Designing a minibinder against an archaeal acetyltransferase

The target was an archaeal 2,3,4,5-tetrahydropyridine-2,6-dicarboxylate N-acetyltransferase, or possibly one domain of it.

Target sequence: MVKMKRRLQITKASGKNSLHQWWRVKCPFFTAINYCVVCLAKKMPSLTLKNILLRSIEVKIGRDASIAPDVDIDFLYPELIEIGENAIIGYGATILAHEFLIDEYRTGKVIIGKDALIGAKAIILAGVKIGKGARVGAGSVVCEDVKENSFVAGLPAREIRKG

Starting binder: DNYSSSFEGPEEGARAFLLELLKNGSEETMRKFLEAMAKKVKHKEVFELLVESLLSLEGLSEERKKQLIKVAKEVKKKIFN

Predicted complex (target, then binder):
């Protein structure tokens, strides 16, 4: 099992599976609104309207960020997600700001730096920072911070050196 | 109770809450939901698109669709004028 370094807030579940208790930490009424917004944003062809939609649920999105179709944005903790200026989030990528485990749940801010490129169907785990100008290979699972201007790929993602 | 056999996550829970509200919720509850949505998105055109996506959900009776359209128009007028 790979040990992961991420900035996580961890809360122990009180006697029951933490996923089953999610309504104790987020109001279902407003979570349903976030859910609607994320579902529409995934299908929105206009990049401008998509960013307006996601900003409305408190995702921080910098100028000229481009989010491709079918990107899954964490609707439970959208306020913990920051997408930097001019970043590109590839088709079908997933950005998570929380994790439910049987006896605890975890939250962690995700920061995607200016000019970063997130490859198609990549998964960014809670508490990860993607440095400015960094690139994440398609299909990668990012479990730790990515240095500025570096290229990582794989499951788990590791730095790739051009040979 | 065996919590592992009664599993219900936030995506499934949010979806179930939404469907129950749209199919069986009182007009007052529907109005509060649409008002909160309109205030959150702050753009009339975005609100209209969200309402359109709600109207496309399977299992909504014609009566509920008419009610949703009516309430959405009232909310749109109130919030965006």
């Amino acid at each position: 099992m790979v040990k992961m370094k991420r900035r996580l807030q961890i809360t122990k579940a009180s006697g029951k599976n933490s996923l089953h208790q999610w309504w104790r930490v987020k109001c279902p009424f407003f979570t349903a609104i976030n859910y609607c917004v994320v579902c529409l944003a995934k299908k929105m062809p206009s990049l401008t309207l998509k960013n307006i939609l996601l900003r409305s649920i408190e995702v921080k999105i910098g100028r000229d960020a481009s989010i491709a179709p079918d990107v899954d944005i964490d609707f439970l903790y959208p306020e913990l997600i920051e997408i930097g200026e001019n970043a590109i989030i590839g088709y079908g990528a997933t950005i998570l700001a929380h994790e439910f485990l049987i006896d605890e749940y975890r939250t962690g801010k995700v920061i995607i730096g200016k000019d970063a490129l997130i490859g198609a169907k990549a998964i960014i785990l809670a508490g990860v920072k993607i440095g400015k100008g960094a690139r994440v290979g398609a299909g990668s699972v990012v479990c730790e911070d990515v240095k500025e201007n570096s290229f990582v790929a794989g499951l788990p993602a590791r730095e790739i050196r051009k040979g | 109770d065996n919590y592992s056999s009664s599993f219900e996550g936030p995506e499934e829970g949010a979806r179930a809450f939404l469907l129950e509200l749209l199919k069986n919720g009182s007009e007052e509850t529907m109005r509060k939901f649409l008002e909160a949505m309109a205030k959150k998105v702050k753009h009339k055109e975005v609100f209209e698109l969200l309402v359109e996506s709600l109207l496309s959900l399977e299992g909504l009776s014609e009566e509920r669709k008419k009610q949703l359209i009516k309430v959405a128009k009232e909310v749109k007028k109130k919030i965006f004028n």

All structures and binding effects here were predicted by computation, not measured in a laboratory.

1. The first candidate combined Asn2His and Pro10Val in the binder's first helix. Asn2 had no steady target contact, while Pro10 lay against the target's Leu19, Trp22, Leu76 and Phe100. With both changes, the complex was predicted to be more stable, and this became the running best. Val10 traded Leu19 for Phe75, the binder's Ser6 hydrogen-bonded to the Phe100 backbone, and its Tyr3 reached Leu125. Valine may have suited this hydrophobic pocket, though His2, still without a steady partner, could have contributed.

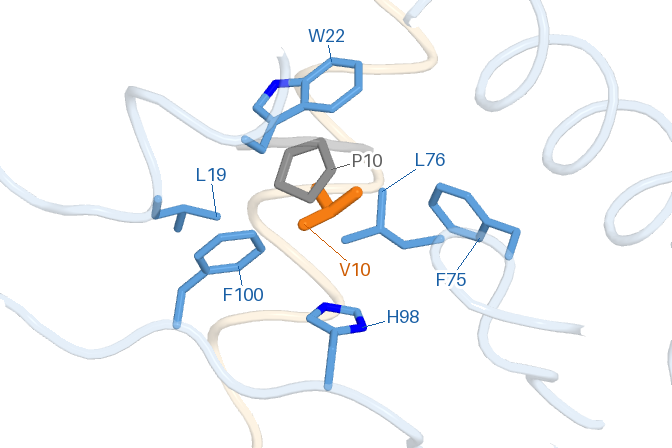
Pro10Val among the target's Leu19, Trp22, Phe75, Leu76 and Phe100, with the old side chain gray, the new one orange and target residues blue. Only one of the repeated predictions is pictured each time, with dashes for its possible hydrogen bonds; the description keeps to bonds found in a majority of the models.

2. Phe17Met and Ala36Val altered the first and second helices. Phe17 had rested on the target's Pro28, Phe29 and Ala32, and Ala36 on its Phe30. The modelled interaction was severely undermined. Met17 kept only Pro28, although Val36 added Phe29 and Ile33. A flexible chain probably replaced the flat ring poorly, but valine may also have crowded the interface.

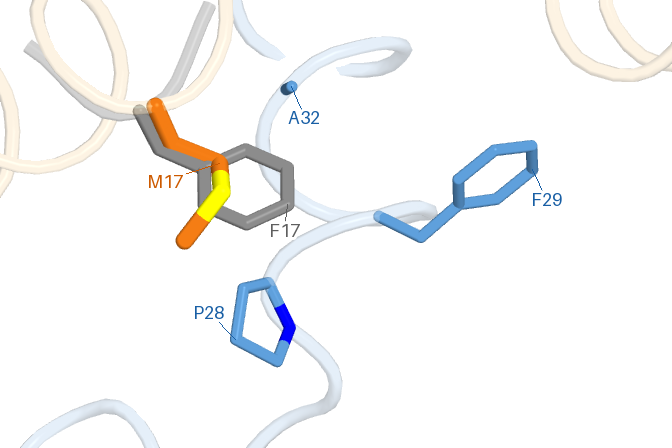
Phe17Met beside the target's Pro28, Phe29 and Ala32.

3. Tyr3His replaced a ring touching the target's Glu99 and Leu125, while Glu20Asn replaced a residue with no steady partner. This candidate was expected to bind about as tightly as the running best, which stayed in place. Neither new residue held a contact, suggesting that Tyr3 contributed little.

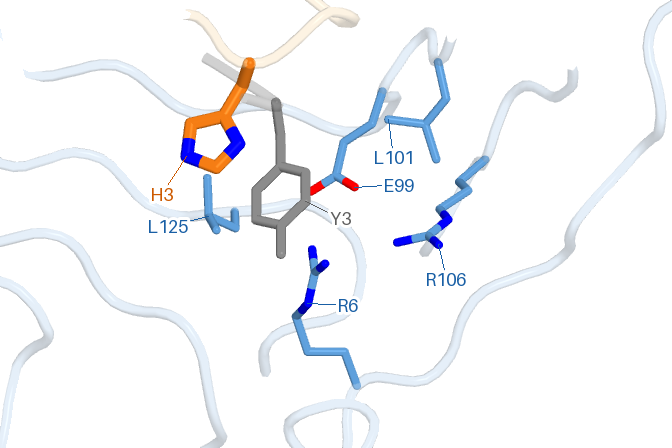
Tyr3His near the target's Glu99, Leu101 and Leu125.

4. Val10Leu came with Leu21Ala. Val10 had nestled among the target's Trp22, Phe75, Leu76 and Phe100, and Leu21 had met its Phe29. In the modelling, the pair appeared to compromise binding. Leu10 lost Phe100, Ala21 lost Phe29, and the binder's Glu11 lay near the target's like-charged Asp72. Poorer pocket fit, lost hydrophobic cover or repulsion could each have been responsible.

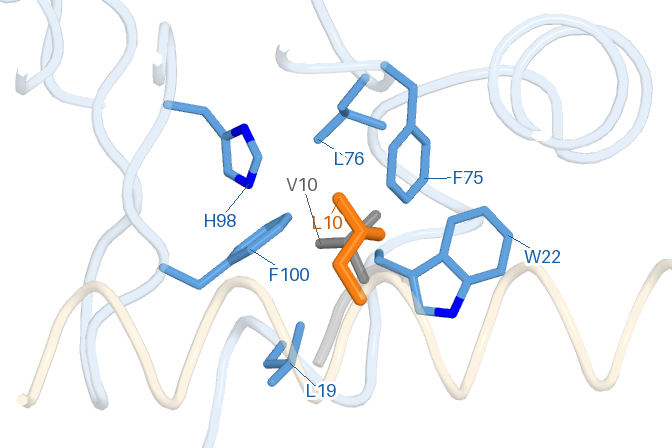
Val10Leu among the target's Trp22, Phe75, Leu76 and Phe100.

5. Phe7His and Phe17Tyr made two rings in the first helix more polar. Phe7 had touched the target's Asp72, Phe75 and Leu96, and Phe17 its Pro28, Phe29 and Ala32. The candidate was predicted to be better able to bind, and both changes were carried forward. His7 kept Phe75 and Leu96 but left Asp72, while Tyr17 retained its partners. Removing a greasy ring from beside a charged carboxylate may have helped, though neither change was tested alone.

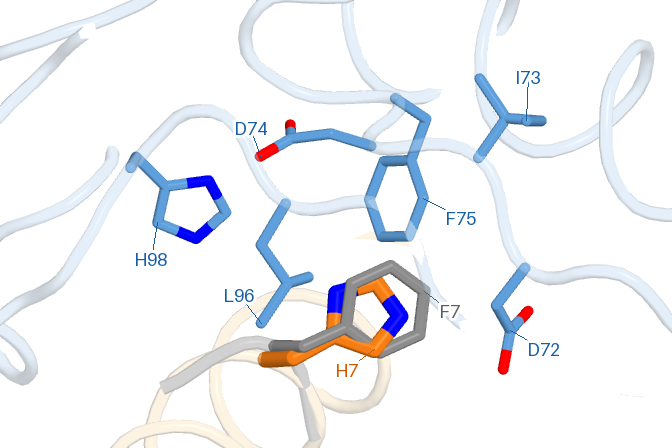
Phe7His beside the target's Asp72, Phe75 and Leu96.

6. Glu20Asn was paired with Ser53Met in the third helix. Neither original residue touched the target steadily. With these changes, the computed complex was about as stable as before, and neither was kept. Met53 reached the target's Cys36, Cys39 and Leu40, while the binder's Val41 lost the target's Ser56. Gains and losses may have cancelled.

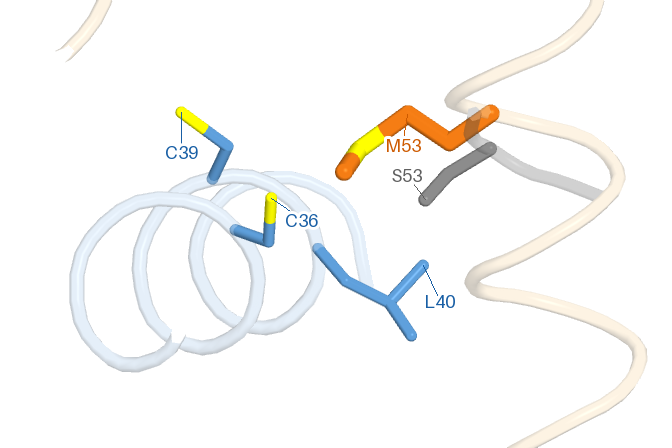
Ser53Met against the target's Cys36, Cys39 and Leu40.

7. Ser53Met returned with Arg64Gln in the fourth helix, again replacing residues without steady target contacts. The predicted interaction was essentially undisturbed, and the running best stood. Met53 found the same partners, and Gln64 found none. Since Val41 kept its contact this time, the extra hydrophobic surface seemed simply to offer little.

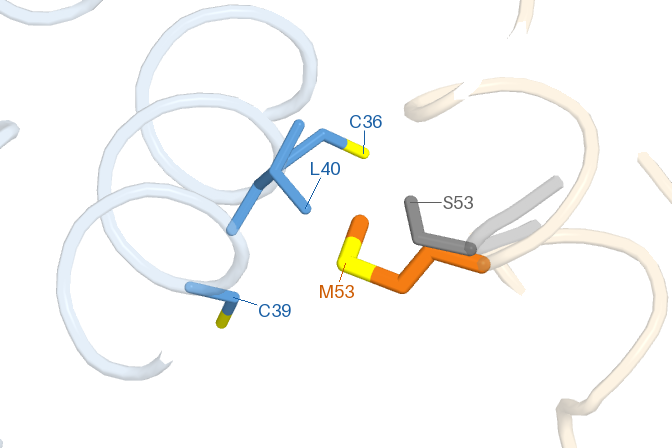
Ser53Met, from the Arg64Gln pairing, beside the target's Cys36, Cys39 and Leu40.

8. Glu11Val and Phe33Asp removed one negative charge and introduced another. Glu11 had lain along the target's Tyr35 and Phe75, and Phe33, in the second helix, across its Phe29, Ala32 and Ile33. The candidate was expected to bind far more weakly than the running best. Val11 kept its partners, but Asp33 held only Phe29, and the binder's Ser6 lost its hydrogen bond. Placing a carboxylate on a hydrophobic patch was the likeliest cost.

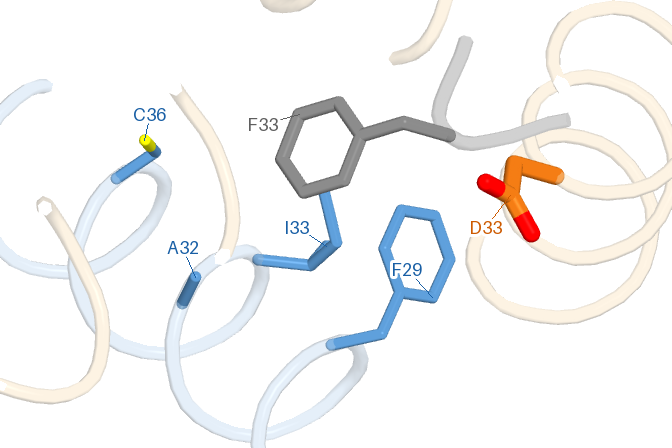
Phe33Asp facing the target's Phe29, Ala32 and Ile33.

9. Ala14Arg and Leu18Val altered neighbouring turns of the first helix. Ala14 had touched the target's Tyr35 and Phe75, and Leu18 its Tyr35 and Cys36. The calculations indicated that binding was badly compromised. Arg14 added Trp22, Ala32 and a hydrogen bond to Thr31, while Val18 lost Tyr35 and the binder's Glu11 approached the target's Asp72. Burying a bulky, charged side chain may have cost more than its new contacts returned.

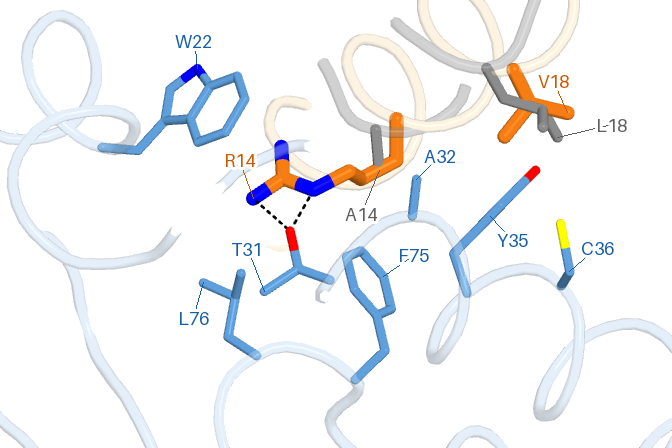
Ala14Arg and Leu18Val near the target's Trp22, Thr31, Tyr35, Cys36 and Phe75.

10. His2Asn and Val10Ala came next. In the running best, His2 touched the target's Leu101, and Val10 filled the pocket of Trp22, Phe75, Leu76 and Phe100. The changes were predicted to leave the binder less able to bind. Asn2 only grazed Leu101, and Ala10 merely brushed the pocket walls, probably being too small to fill the space.

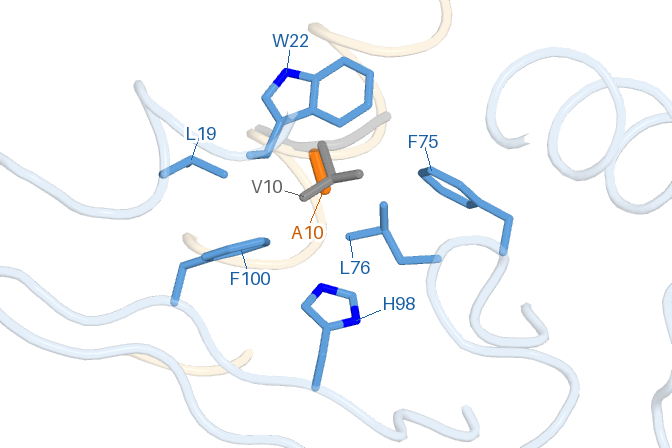
Val10Ala among the target's Leu19, Trp22, Phe75, Leu76 and Phe100.

11. Tyr17Phe removed the hydroxyl from the ring on the target's Pro28, Phe29 and Ala32, while Val41Ala shortened a second-helix residue touching its Ser56. With both, the modelled complex was less stable. Phe17 missed Ala32, Ala41 had no steady partner, and the binder's Lys40 lost the target's Ile57. Phenylalanine had reached Ala32 in earlier designs, so the hydroxyl's role remained uncertain.

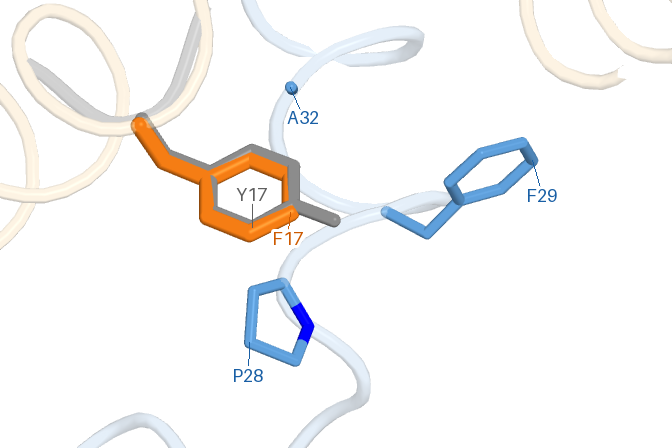
Tyr17Phe beside the target's Pro28, Phe29 and Ala32.

12. Glu11Asp and Arg15Leu changed binder residues that both leaned on the target's Tyr35, with Glu11 also touching Phe75. The computed interaction was weakened. Both replacements kept their partners, though the binder's Leu18 slipped off Tyr35. The contacts explained little, but aspartate's poor helix-forming tendency might have mattered.

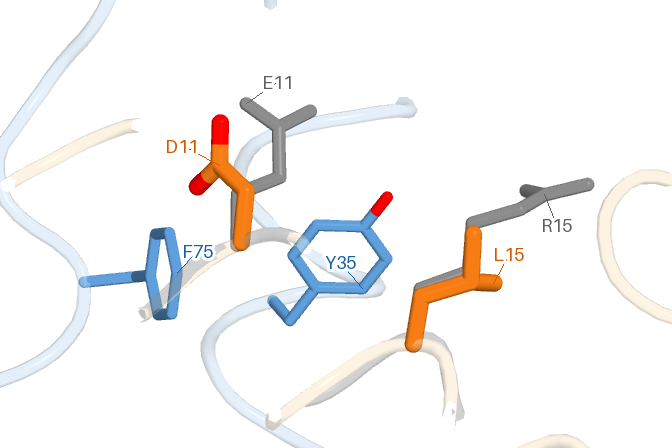
Glu11Asp and Arg15Leu beside the target's Tyr35 and Phe75.

13. Glu11Asn accompanied Met37Ile. Glu11 had bridged the target's Tyr35 and Phe75, and Met37, in the second helix, its Ile33 and Cys36. Weaker binding than the running best was expected. Asn11 lost Tyr35 and Ile37 lost Cys36, suggesting that the shorter side chains lacked the reach.

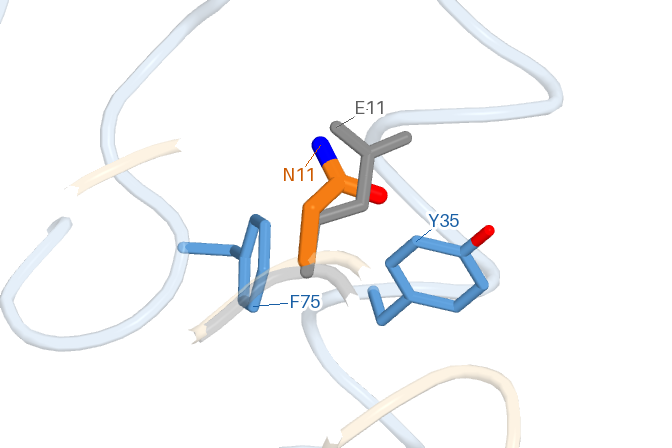
Glu11Asn near the target's Tyr35 and Phe75.

14. Phe33Pro replaced the ring covering the target's Phe29, Ala32 and Ile33, and Val46Leu enlarged a third-helix residue touching its Leu53. In the prediction, binding appeared to suffer greatly. Leu46 added the target's Leu49 and Ile52, but Pro33 kept only Phe29. As with aspartate, losing the ring probably hurt, and proline may also have distorted the helix.

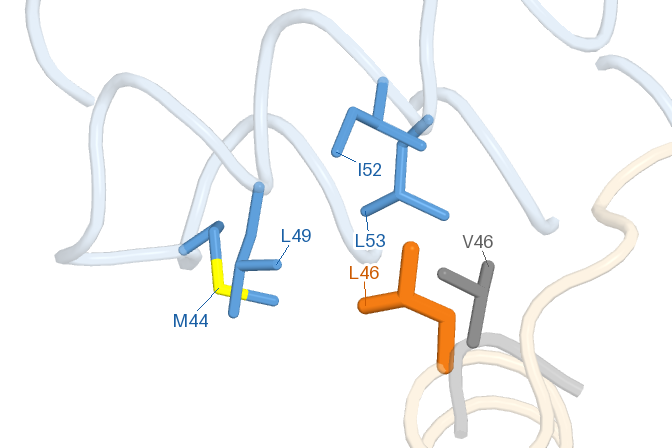
Val46Leu beside the target's Leu49, Ile52 and Leu53.

15. Arg15Ile and Leu18Met changed binder residues that shared the target's Tyr35, with Leu18 also on Cys36. The candidate was predicted to be much less able to bind. Ile15 kept Tyr35 and the binder's Glu11 hydrogen-bonded to it, but Met18 lost it, and the binder's Ala14 lost both Tyr35 and Phe75. The helix probably sat less snugly on these rings.

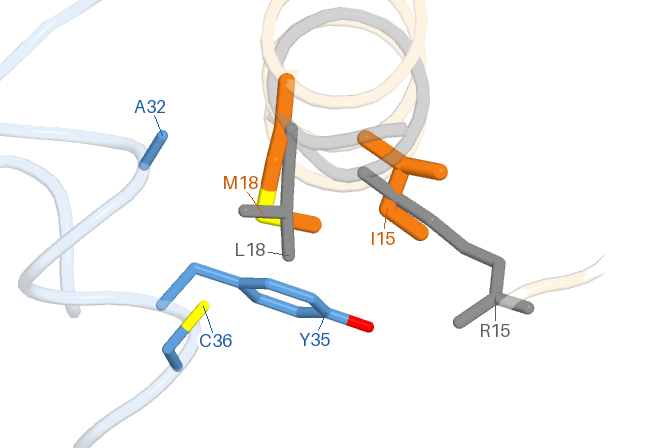
Arg15Ile and Leu18Met near the target's Ala32, Tyr35 and Cys36.

The best design overall was candidate 5, carrying Asn2His, Phe7His, Pro10Val and Phe17Tyr. It was predicted to bind far better than the starting binder, with a confidently modelled interface.

Final binder: DHYSSSHEGVEEGARAYLLELLKNGSEETMRKFLEAMAKKVKHKEVFELLVESLLSLEGLSEERKKQLIKVAKEVKKKIFN

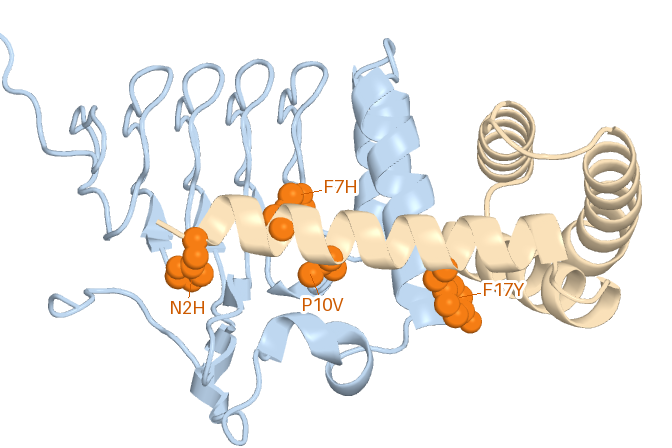
The whole final complex, with the target pale blue, the binder pale orange and side chains differing from the start as orange spheres.

For this target, the predictions favored closely fitted, largely hydrophobic contacts, although paired changes left each residue's share uncertain. The binder's first helix did best with a compact valine at position 10 in the target's Trp22 pocket, histidine at 7 near Asp72, a small residue at 14 and an aromatic ring at 17. Long, polar Glu11 and Arg15 joined Leu18 around the target's Tyr35. In the second helix, Phe33 and Met37 covered the hydrophobic face from the target's Phe29 to Cys36.

The predictions argued against charge or proline at binder position 33, arginine at 14, shorter side chains at 11, alanine or leucine at 10, and methionine at 17. Valine and methionine also appeared poor substitutes for Leu18. Extra contacts alone, such as those of Met53, brought no predicted gain.